The target is a bacterial DUF4259 domain-containing protein.

Target sequence: MGDWGNNPWDNDAAADWFHRFWSDTDKSNFEFLISEINNFNPDTDRYDAVRAACYILQTLGIPHVWPVKHLDILKETLEKALLILTNMINPPNDKWLFLEDCDDEMLHAISEQITAIKLRLEELA

Starting binder sequence: SEIERLKREIRELYREIVRLAEIRPLTDETRERTQALADELFAKAKRLVEVAEEQGLSLAEVAFFLN

Computed backbone of the complex, before any changes:
Amino acid sequence: MGDWGNNPWDNDAAADWFHRFWSDTDKSNFEFLISEINNFNPDTDRYDAVRAACYILQTLGIPHVWPVKHLDILKETLEKALLILTNMINPPNDKWLFLEDCDDEMLHAISEQITAIKLRLEELA
Amino acid sequence: SEIERLKREIRELYREIVRLAEIRPLTDETRERTQALADELFAKAKRLVEVAEEQGLSLAEVAFFLN
């Protein structure tokens, strides 16, 4: 049982990631998200988990929503998310070959995330 | 159901958050209102996860509620 759709929430890794994120009752959930994206290592980290982190960033990465103490790195975090998602669909090397034999629906779903991240970046400009 | 009510409320909170984020000029009042809505959204999302676990439902049902 790995996934049931192509959205960033349609798999077990995303479900686990969202459970951790939404269950946190203190400030550490945003630190967890920022670390997942900014310290993403394609050799060891799960692409489904970072897709879930990117989903929270694309939806809540708004300056008036984002924690004030992390506003100084919001743009950098959005830029890193964009790079990670772009590397998933256009791997620069073998470390990024996560989507072998994926269908067009998965590529479309990731491309929608890329578009949303770009919009958040444009709003910061 | 409580699950469906929470999903609907979360989506409405998110829509208002996005609407407020578009308002210019960016005032402290708008920021405070937006943060209050975000806090409420987080509380409801946490409650949704709790209810889903209590009912033995898949946590994947939580993941799509923001859209």
């Amino acid at each position: 049982m790995g996934d049931w759709g192509n959205n960033p929430w349609d798999n077990d890794a995303a479900a686990d990631w969202f459970h951790r994120f939404w269950s946190d009752t203190d400030k550490s959930n945003f630190e967890f998200l920022i670390s997942e994206i900014n310290n993403f290592n394609p050799d060891t980290d799960r692409y489904d988990a970072v897709r879930a982190a990117c989903y929270i960033l694309q939806t809540l990465g708004i300056p008036h929503v984002w924690p004030v103490k992390h506003l100084d790195i919001l743009k950098e975090t959005l830029e890193k998310a964009l790079l990670i998602l772009t590397n998933m669909i256009n791997p620069p090397n073998d470390k990024w070959l996560f989507l072998e034999d994926c269908d067009d629906e998965m590529l479309h779903a990731i491309s929608e995330q890329i578009t949303a991240i770009k919009l958040r970046l444009e709003e910061l400009a | 159901s409580e699950i469906e009510r929470l999903k609907r409320e979360i989506r409405e909170l998110y829509r208002e958050i996005v609407r407020l984020a578009e308002i210019r000029p960016l005032t402290d009042e708008t920021r405070e209102r937006t943060q209050a809505l975000a806090d409420e959204l987080f509380a409801k999302a946490k409650r949704l996860v709790e209810v889903a676990e209590e009912q033995g439902l898949s946590l994947a049902e939580v993941a799509f509620f923001l859209n």

All structures and outcomes described here were computed, and none reflects a measured affinity.

## Mutant 1: F65->L

F65->L in the binder was predicted to give looser binding than the starting design, which served as the running best. F65, in the binder's C-terminal loop, had rested against the target's W22. With leucine, the complex could not be modelled reliably. Leucine is hydrophobic too, but it lacks a broad, flat ring, which may matter beside a tryptophan.

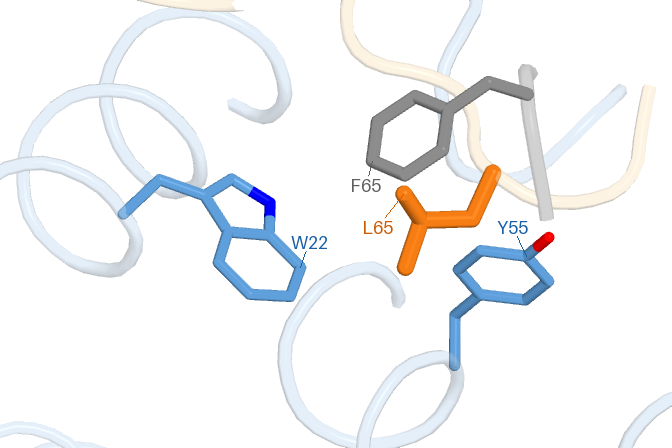
Binder change F65->L near target W22 and Y55, with the old side chain in gray, the new one in orange and the target's residues in blue. Here and below, any dashes link polar atoms that lie close in one sampled model; the description keeps to bonds found in a majority of the models.

## Mutant 2: Y14->F

In simulations of the complex, the Y14->F mutant was predicted to bind less favorably than the running best. Y14, on the binder's first helix, had lain against target T59 and L60 and formed a hydrogen bond to the backbone of T59. The mutant had no dependable placement on the target. Phenylalanine keeps the ring and removes only the hydroxyl, so that hydrogen bond probably helped fix the helix in position.

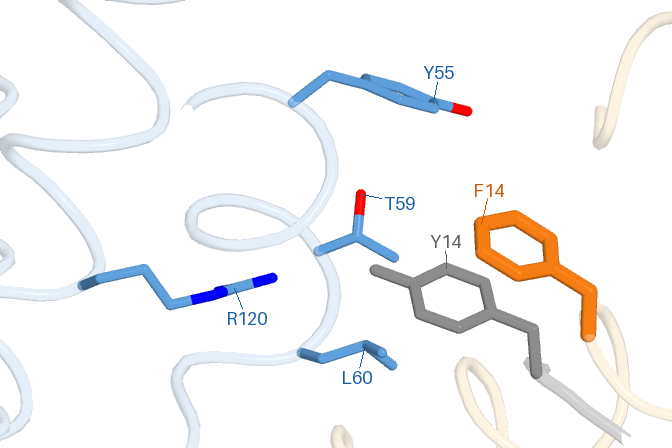
Binder change Y14->F, with target Y55, T59, L60 and R120.

## Mutant 3: Q35->W

With Q35->W in the binder, predicted binding appeared diminished. Q35, on the second helix, had only grazed target H64 and W66. Tryptophan offered more surface for contact, yet the resulting binding geometry was uncertain. A large, rigid ring may be hard to accommodate where a flexible, polar glutamine had sat.

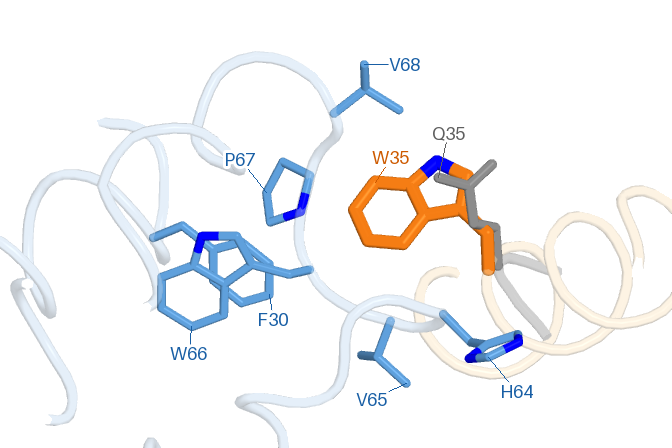
Binder change Q35->W, with target F30 and the stretch from H64 to V68.

## Mutant 4: L41->I

L41->I in the binder's second helix produced looser predicted binding than the running best. L41 had nestled against target W22, whereas the isoleucine mutant yielded no trustworthy arrangement of the two proteins. These side chains are isomers, but isoleucine branches closer to the backbone. The fit against W22 therefore seemed to depend on shape as well as hydrophobicity.

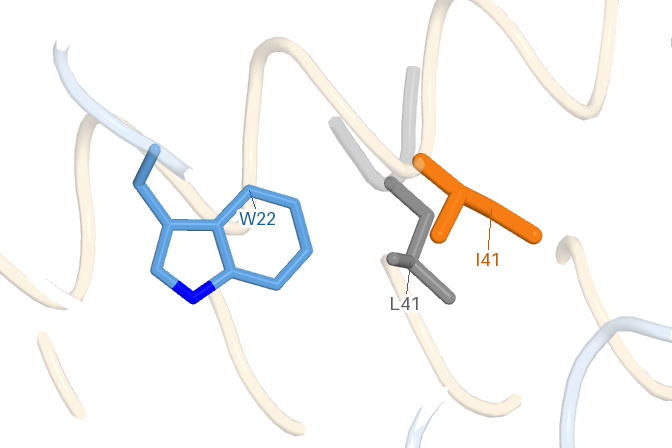
Binder change L41->I beside target W22.

## Mutant 5: A63->R

In complex with the target, the A63->R mutant was predicted to bind far more favorably than the running best. A63, in the binder's C-terminal loop, had touched target F18. Arginine instead formed a salt bridge with target D10, pairing its positive charge with the acidic side chain.

The surrounding contacts shifted too. Binder L59 gained contact with target A15 and F18, and binder F65 replaced F64 and N67 against target W9. The benefit may have come from both the charge pair and the reseated loop. This mutant became the running best.

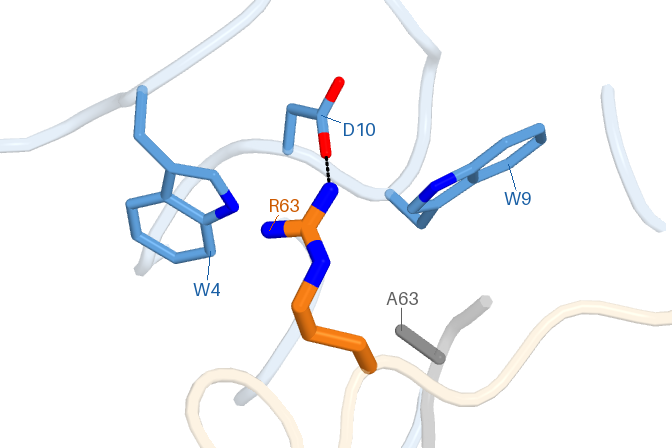
Binder change A63->R, with the old binder laid onto the new pose and target W4, W9 and D10 drawn.

## Mutant 6: E53->L

In the presence of E53->L, modelled binding appeared greatly diminished relative to the new running best. E53, late in the binder's second helix, had made a hydrogen bond to target H19. Leucine's side chain cannot make such a bond, and the mutant could not be positioned with confidence. The histidine seemed to need a polar partner here.

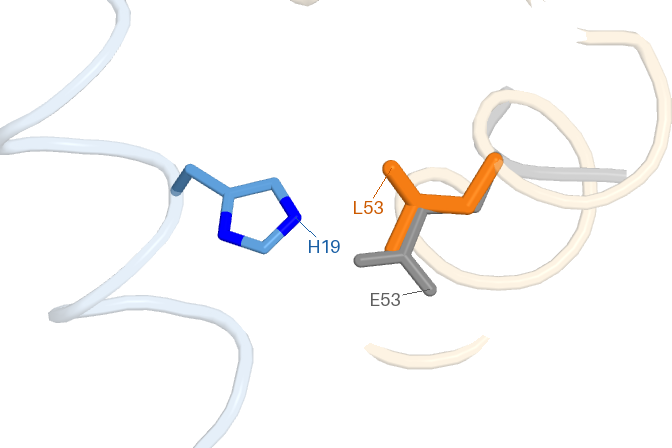
Binder change E53->L near target H19, with the mutant laid onto the earlier design's pose.

## Mutant 7: K46->E

Compared with the running best, K46->E in the binder was predicted to loosen binding substantially. K46, on the second helix, had touched target T25, and glutamate did the same, while binder L59 lost its contact with target A15. Those small differences hardly explain so large a drop. Charge is a likelier cause, because T25 lies between the target's D24 and D26, which could favor a lysine and repel a glutamate.

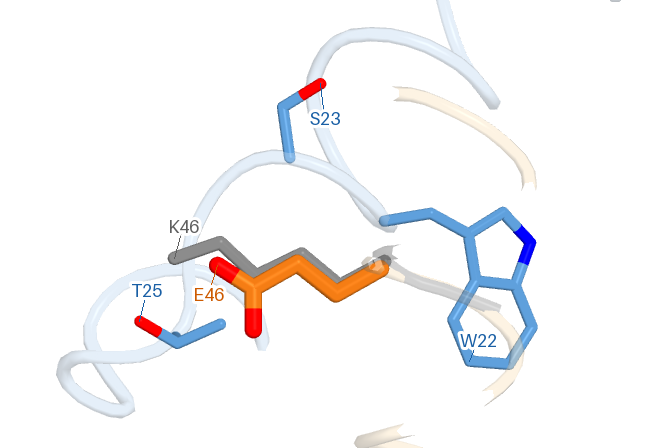
Binder change K46->E, with target W22, S23 and T25.

## Mutant 8: R63->W

From simulations, the R63->W mutant was expected to bind much less favorably than the running best. The change removed the binder loop's salt bridge to target D10, and no reliable complex emerged. Tryptophan might look attractive so close to the target's aromatic residues, but it is bulky and uncharged. The position apparently benefited from arginine's charge and flexible reach rather than from size alone.

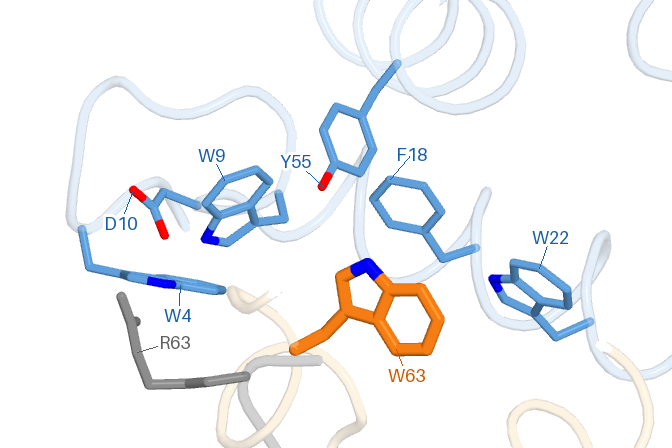
Binder change R63->W, with target W4, W9, D10, F18, W22 and Y55.

## Mutant 9: K46->D

With K46->D in the binder, computed binding appeared sharply diminished. Lysine had reached target T25, but with aspartate the binder's placement became uncertain. Aspartate is short and a poor helix former, which may have added to the cost. Since both acidic replacements fared badly, the simplest inference was that negative charge is unwelcome near target D24 and D26.

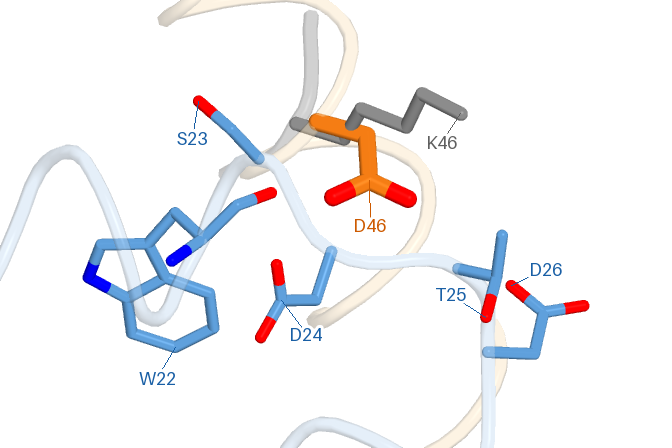
Binder change K46->D, with the target stretch from W22 to D26.

## Mutant 10: R31->N

R31->N in the binder gave much looser predicted binding than the running best. R31, early in the second helix, had leaned against target H64. Asparagine kept that contact and added a hydrogen bond to the same histidine, so the contacts did not explain the result. Losing a positive charge near an acidic target, or a helix-favoring residue, may have outweighed the new bond.

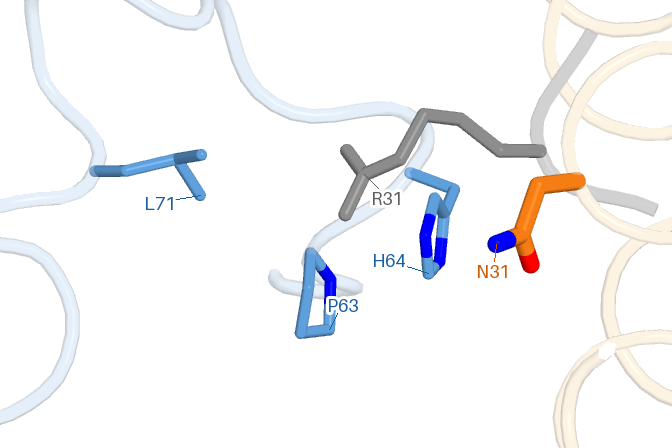
Binder change R31->N, with target P63, H64 and L71.

## Mutant 11: Q35->Y

In the simulated complex, the Q35->Y mutant was predicted to bind far less favorably than the running best. Binder Q35 had made only glancing contact with target H64 and V68, and tyrosine left the binding mode unresolved. Together with the tryptophan mutant, this suggested that the position had little room for an aromatic ring, even one with a polar tip.

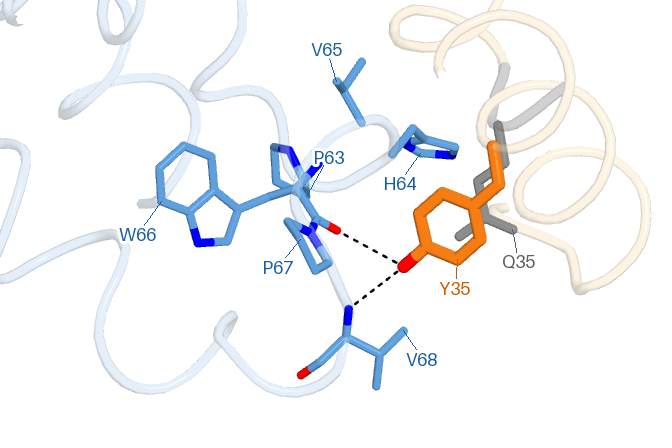
Binder change Q35->Y, with the target stretch from P63 to V68.

## Mutant 12: T34->V

In the presence of T34->V, predicted binding appeared diminished. T34, on the binder's second helix, had sat against target H64, as did the similarly shaped valine. Binder R31 lost its contact with H64, while binder E53 settled more closely against target H19. These shifts gave no clear explanation, although threonine's hydroxyl may suit the surroundings of a histidine better than a methyl group does.

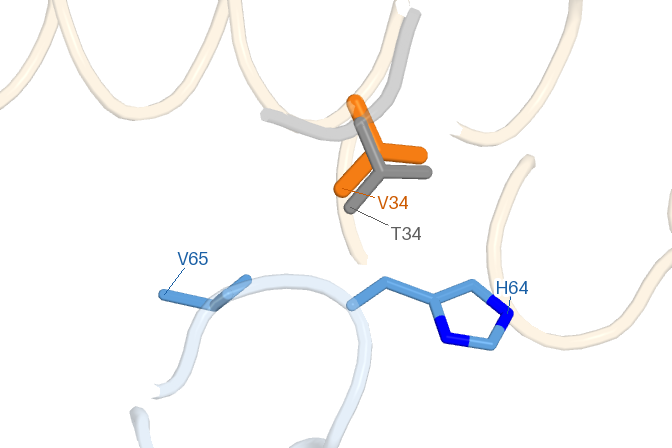
Binder change T34->V beside target H64 and V65.

## Mutant 13: T34->H

Relative to the running best, T34->H in the binder produced looser modelled binding. Histidine retained threonine's contact with target H64 and also reached V65. Binder T30 came against H64, and binder Q35 formed a hydrogen bond to its backbone, but binder A38 lost touch with V65. The larger ring may have displaced the helix from a better fit. With valine also disfavored, this position seemed to prefer a side chain both small and polar.

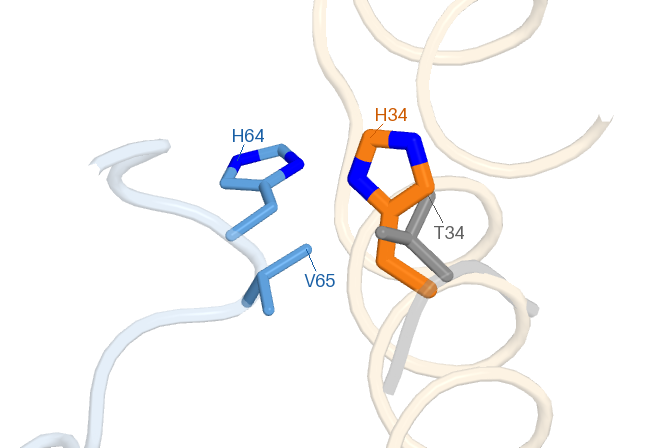
Binder change T34->H beside target H64 and V65.

## Mutant 14: E53->D

In simulations with the target, the E53->D mutant was predicted to bind more favorably than the running best. Aspartate preserved the hydrogen bond to target H19 and also fitted closely against that residue. Elsewhere, binder F65 gained contact with target Y55. Shortening the side chain by a methylene probably allowed a snugger approach while keeping the carboxylate. The change joined A63->R in the running best.

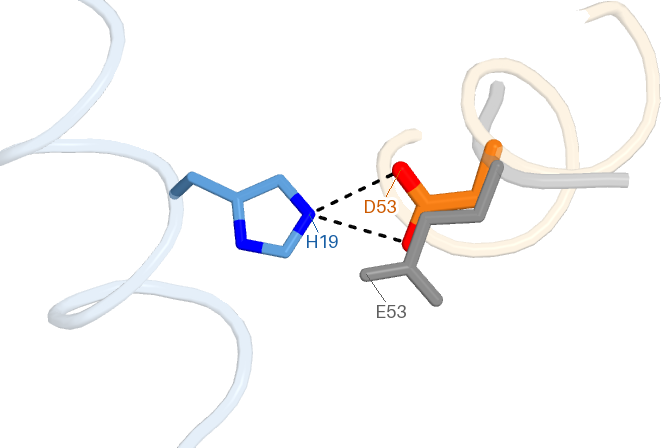
Binder change E53->D beside target H19.

## Mutant 15: D53->N

With D53->N in the binder, computed binding appeared weaker than that of the updated running best. Asparagine still formed a hydrogen bond to target H19 but lost aspartate's close packing against it. The two side chains are almost the same size, so the negative charge probably mattered. A carboxylate is generally a stronger partner for histidine than a neutral amide, especially if the histidine is protonated.

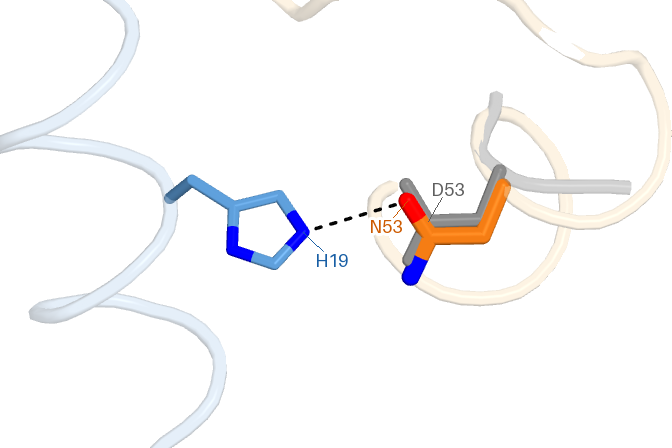
Binder change D53->N beside target H19.

## Mutant 16: R31->E

R31->E in the binder was predicted to loosen binding compared with the running best. Glutamate lay against target H64 just as arginine had, so the contacts again offered no explanation. Glutamate is comfortable in a helix, which made the loss of positive charge, shared with R31->N, the more plausible common cause.

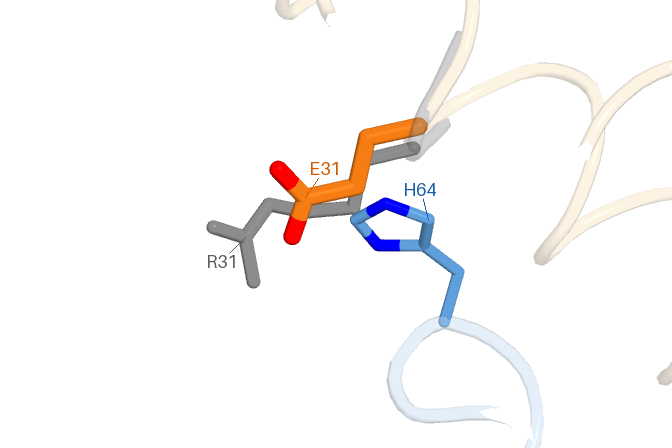
Binder change R31->E beside target H64.

## Mutant 17: L66->H

From the modelled complex, the L66->H mutant was expected to bind far less favorably than the running best. L66, near the binder's C-terminus, had tucked against target T59 and L60 while its backbone formed a hydrogen bond to target Y55. Histidine kept none of this and merely brushed target W9.

Binder Y14 also lost its hydrogen bonds to target R120 and the T59 backbone, and the backbone of binder N67 lost its bond to Y55. New contacts from binder I17 and L41 to target L60, and from binder V49 to target S23, did not compensate. A polar ring in this largely hydrophobic spot probably dislodged the tail and shifted the rest of the binder.

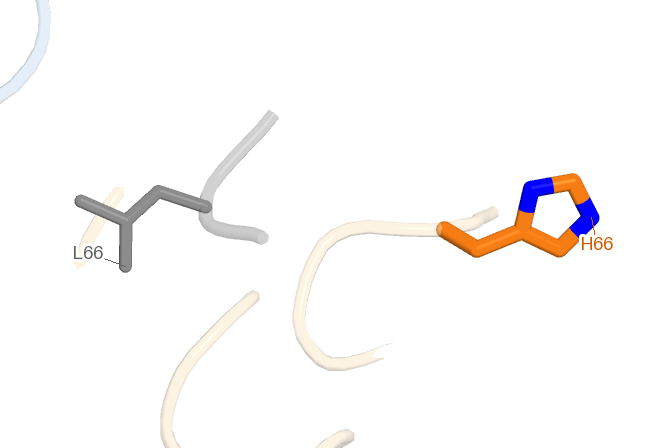
Binder change L66->H, with the old binder laid onto the new pose and no target residue close enough to be drawn.

## Mutant 18: A38->I

In the presence of A38->I, predicted binding appeared enhanced. A38, on the binder's second helix, had touched target V65, and isoleucine met the same valine with a larger hydrophobic surface. Binder L66 gained contact with target W22, while binder R31 lost its contact with H64. Isoleucine probably filled space that alanine had left open. The change was carried into the running best alongside A63->R and E53->D.

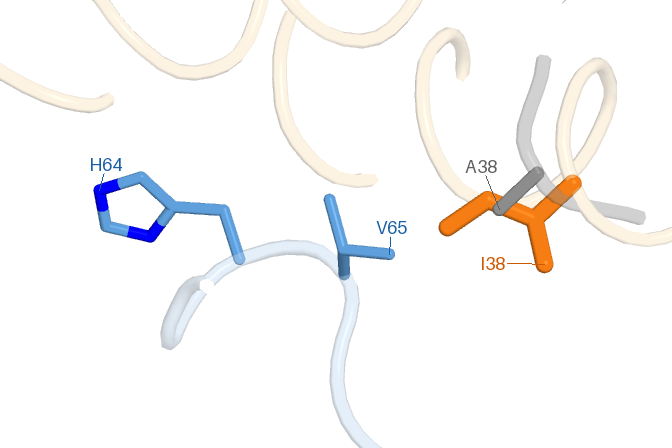
Binder change A38->I beside target H64 and V65.

## Mutant 19: Y14->R

Against the running best, Y14->R in the binder produced much looser predicted binding. Arginine only skimmed target T59, giving up tyrosine's hydrogen bond to that residue's backbone and its snug fit against T59 and L60.

Other contacts rearranged. Binder R31 bonded to the backbone of target W66, and binder F42 reached target N29. Binder F65 left target Y55 and touched target A15, which binder L59 no longer met. Taken with Y14->F, this suggested that the site needed both the ring and the hydroxyl. Repulsion from target R120 may also have worked against arginine.

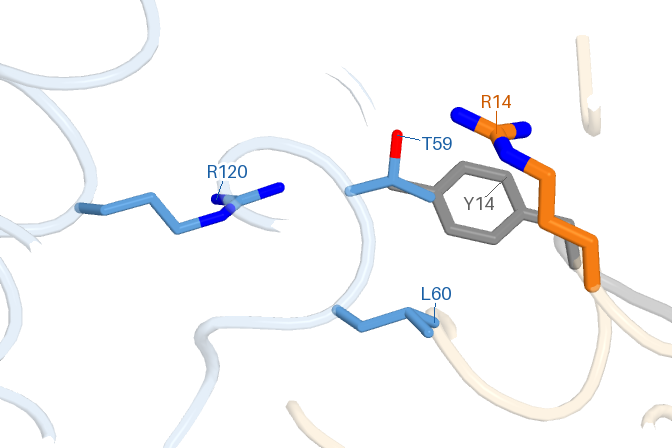
Binder change Y14->R, with target T59, L60 and R120.

## The resulting design

The best design overall was mutant 18, which combined A38->I, E53->D and A63->R. It was predicted to bind far better than the starting design, and its interface was modelled with confidence.

Final binder sequence: SEIERLKREIRELYREIVRLAEIRPLTDETRERTQALIDELFAKAKRLVEVADEQGLSLAEVRFFLN

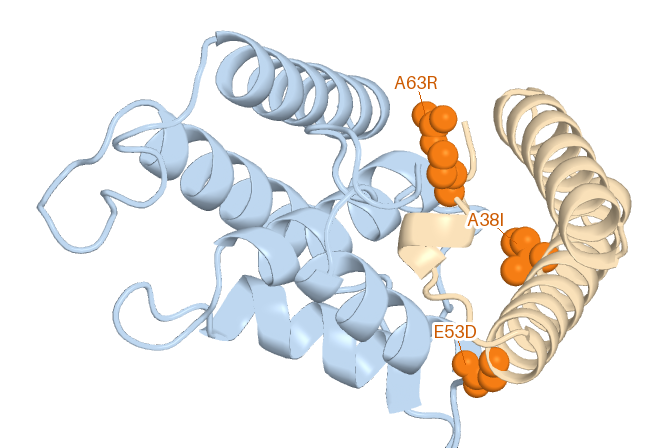
The whole final complex, with the target in pale blue, the binder in pale orange and the side chains that differ from the start as orange spheres.

## What the target wants from a binder

The predictions favored well-fitted hydrophobic side chains around target W22, which binder L41, F42, A45, F64 and L66 contacted in the final model. They preferred leucine at binder position 41, phenylalanine at 65 (finally against target W9 and Y55), and isoleucine over alanine at 38, facing target V65. At target T59 and L60, they favored leucine at binder position 66 and tyrosine at 14, with its hydroxyl bonded to the T59 backbone.

Among the binder's polar positions, the predictions favored a short acidic side chain at 53 for target H19, a small polar one at 34, and positive charge at 31, 46 and 63. Arginine at 63 brought the largest predicted gain, although its salt bridge to target D10 was not evident in the final model.

The modelled outcomes argued against acidic residues at binder positions 31 and 46, aromatic rings at 35 and 63, histidine at 66, and neutral side chains at 53. They also cautioned against trusting a conservative swap or an added hydrogen bond, since either could accompany weaker predicted binding.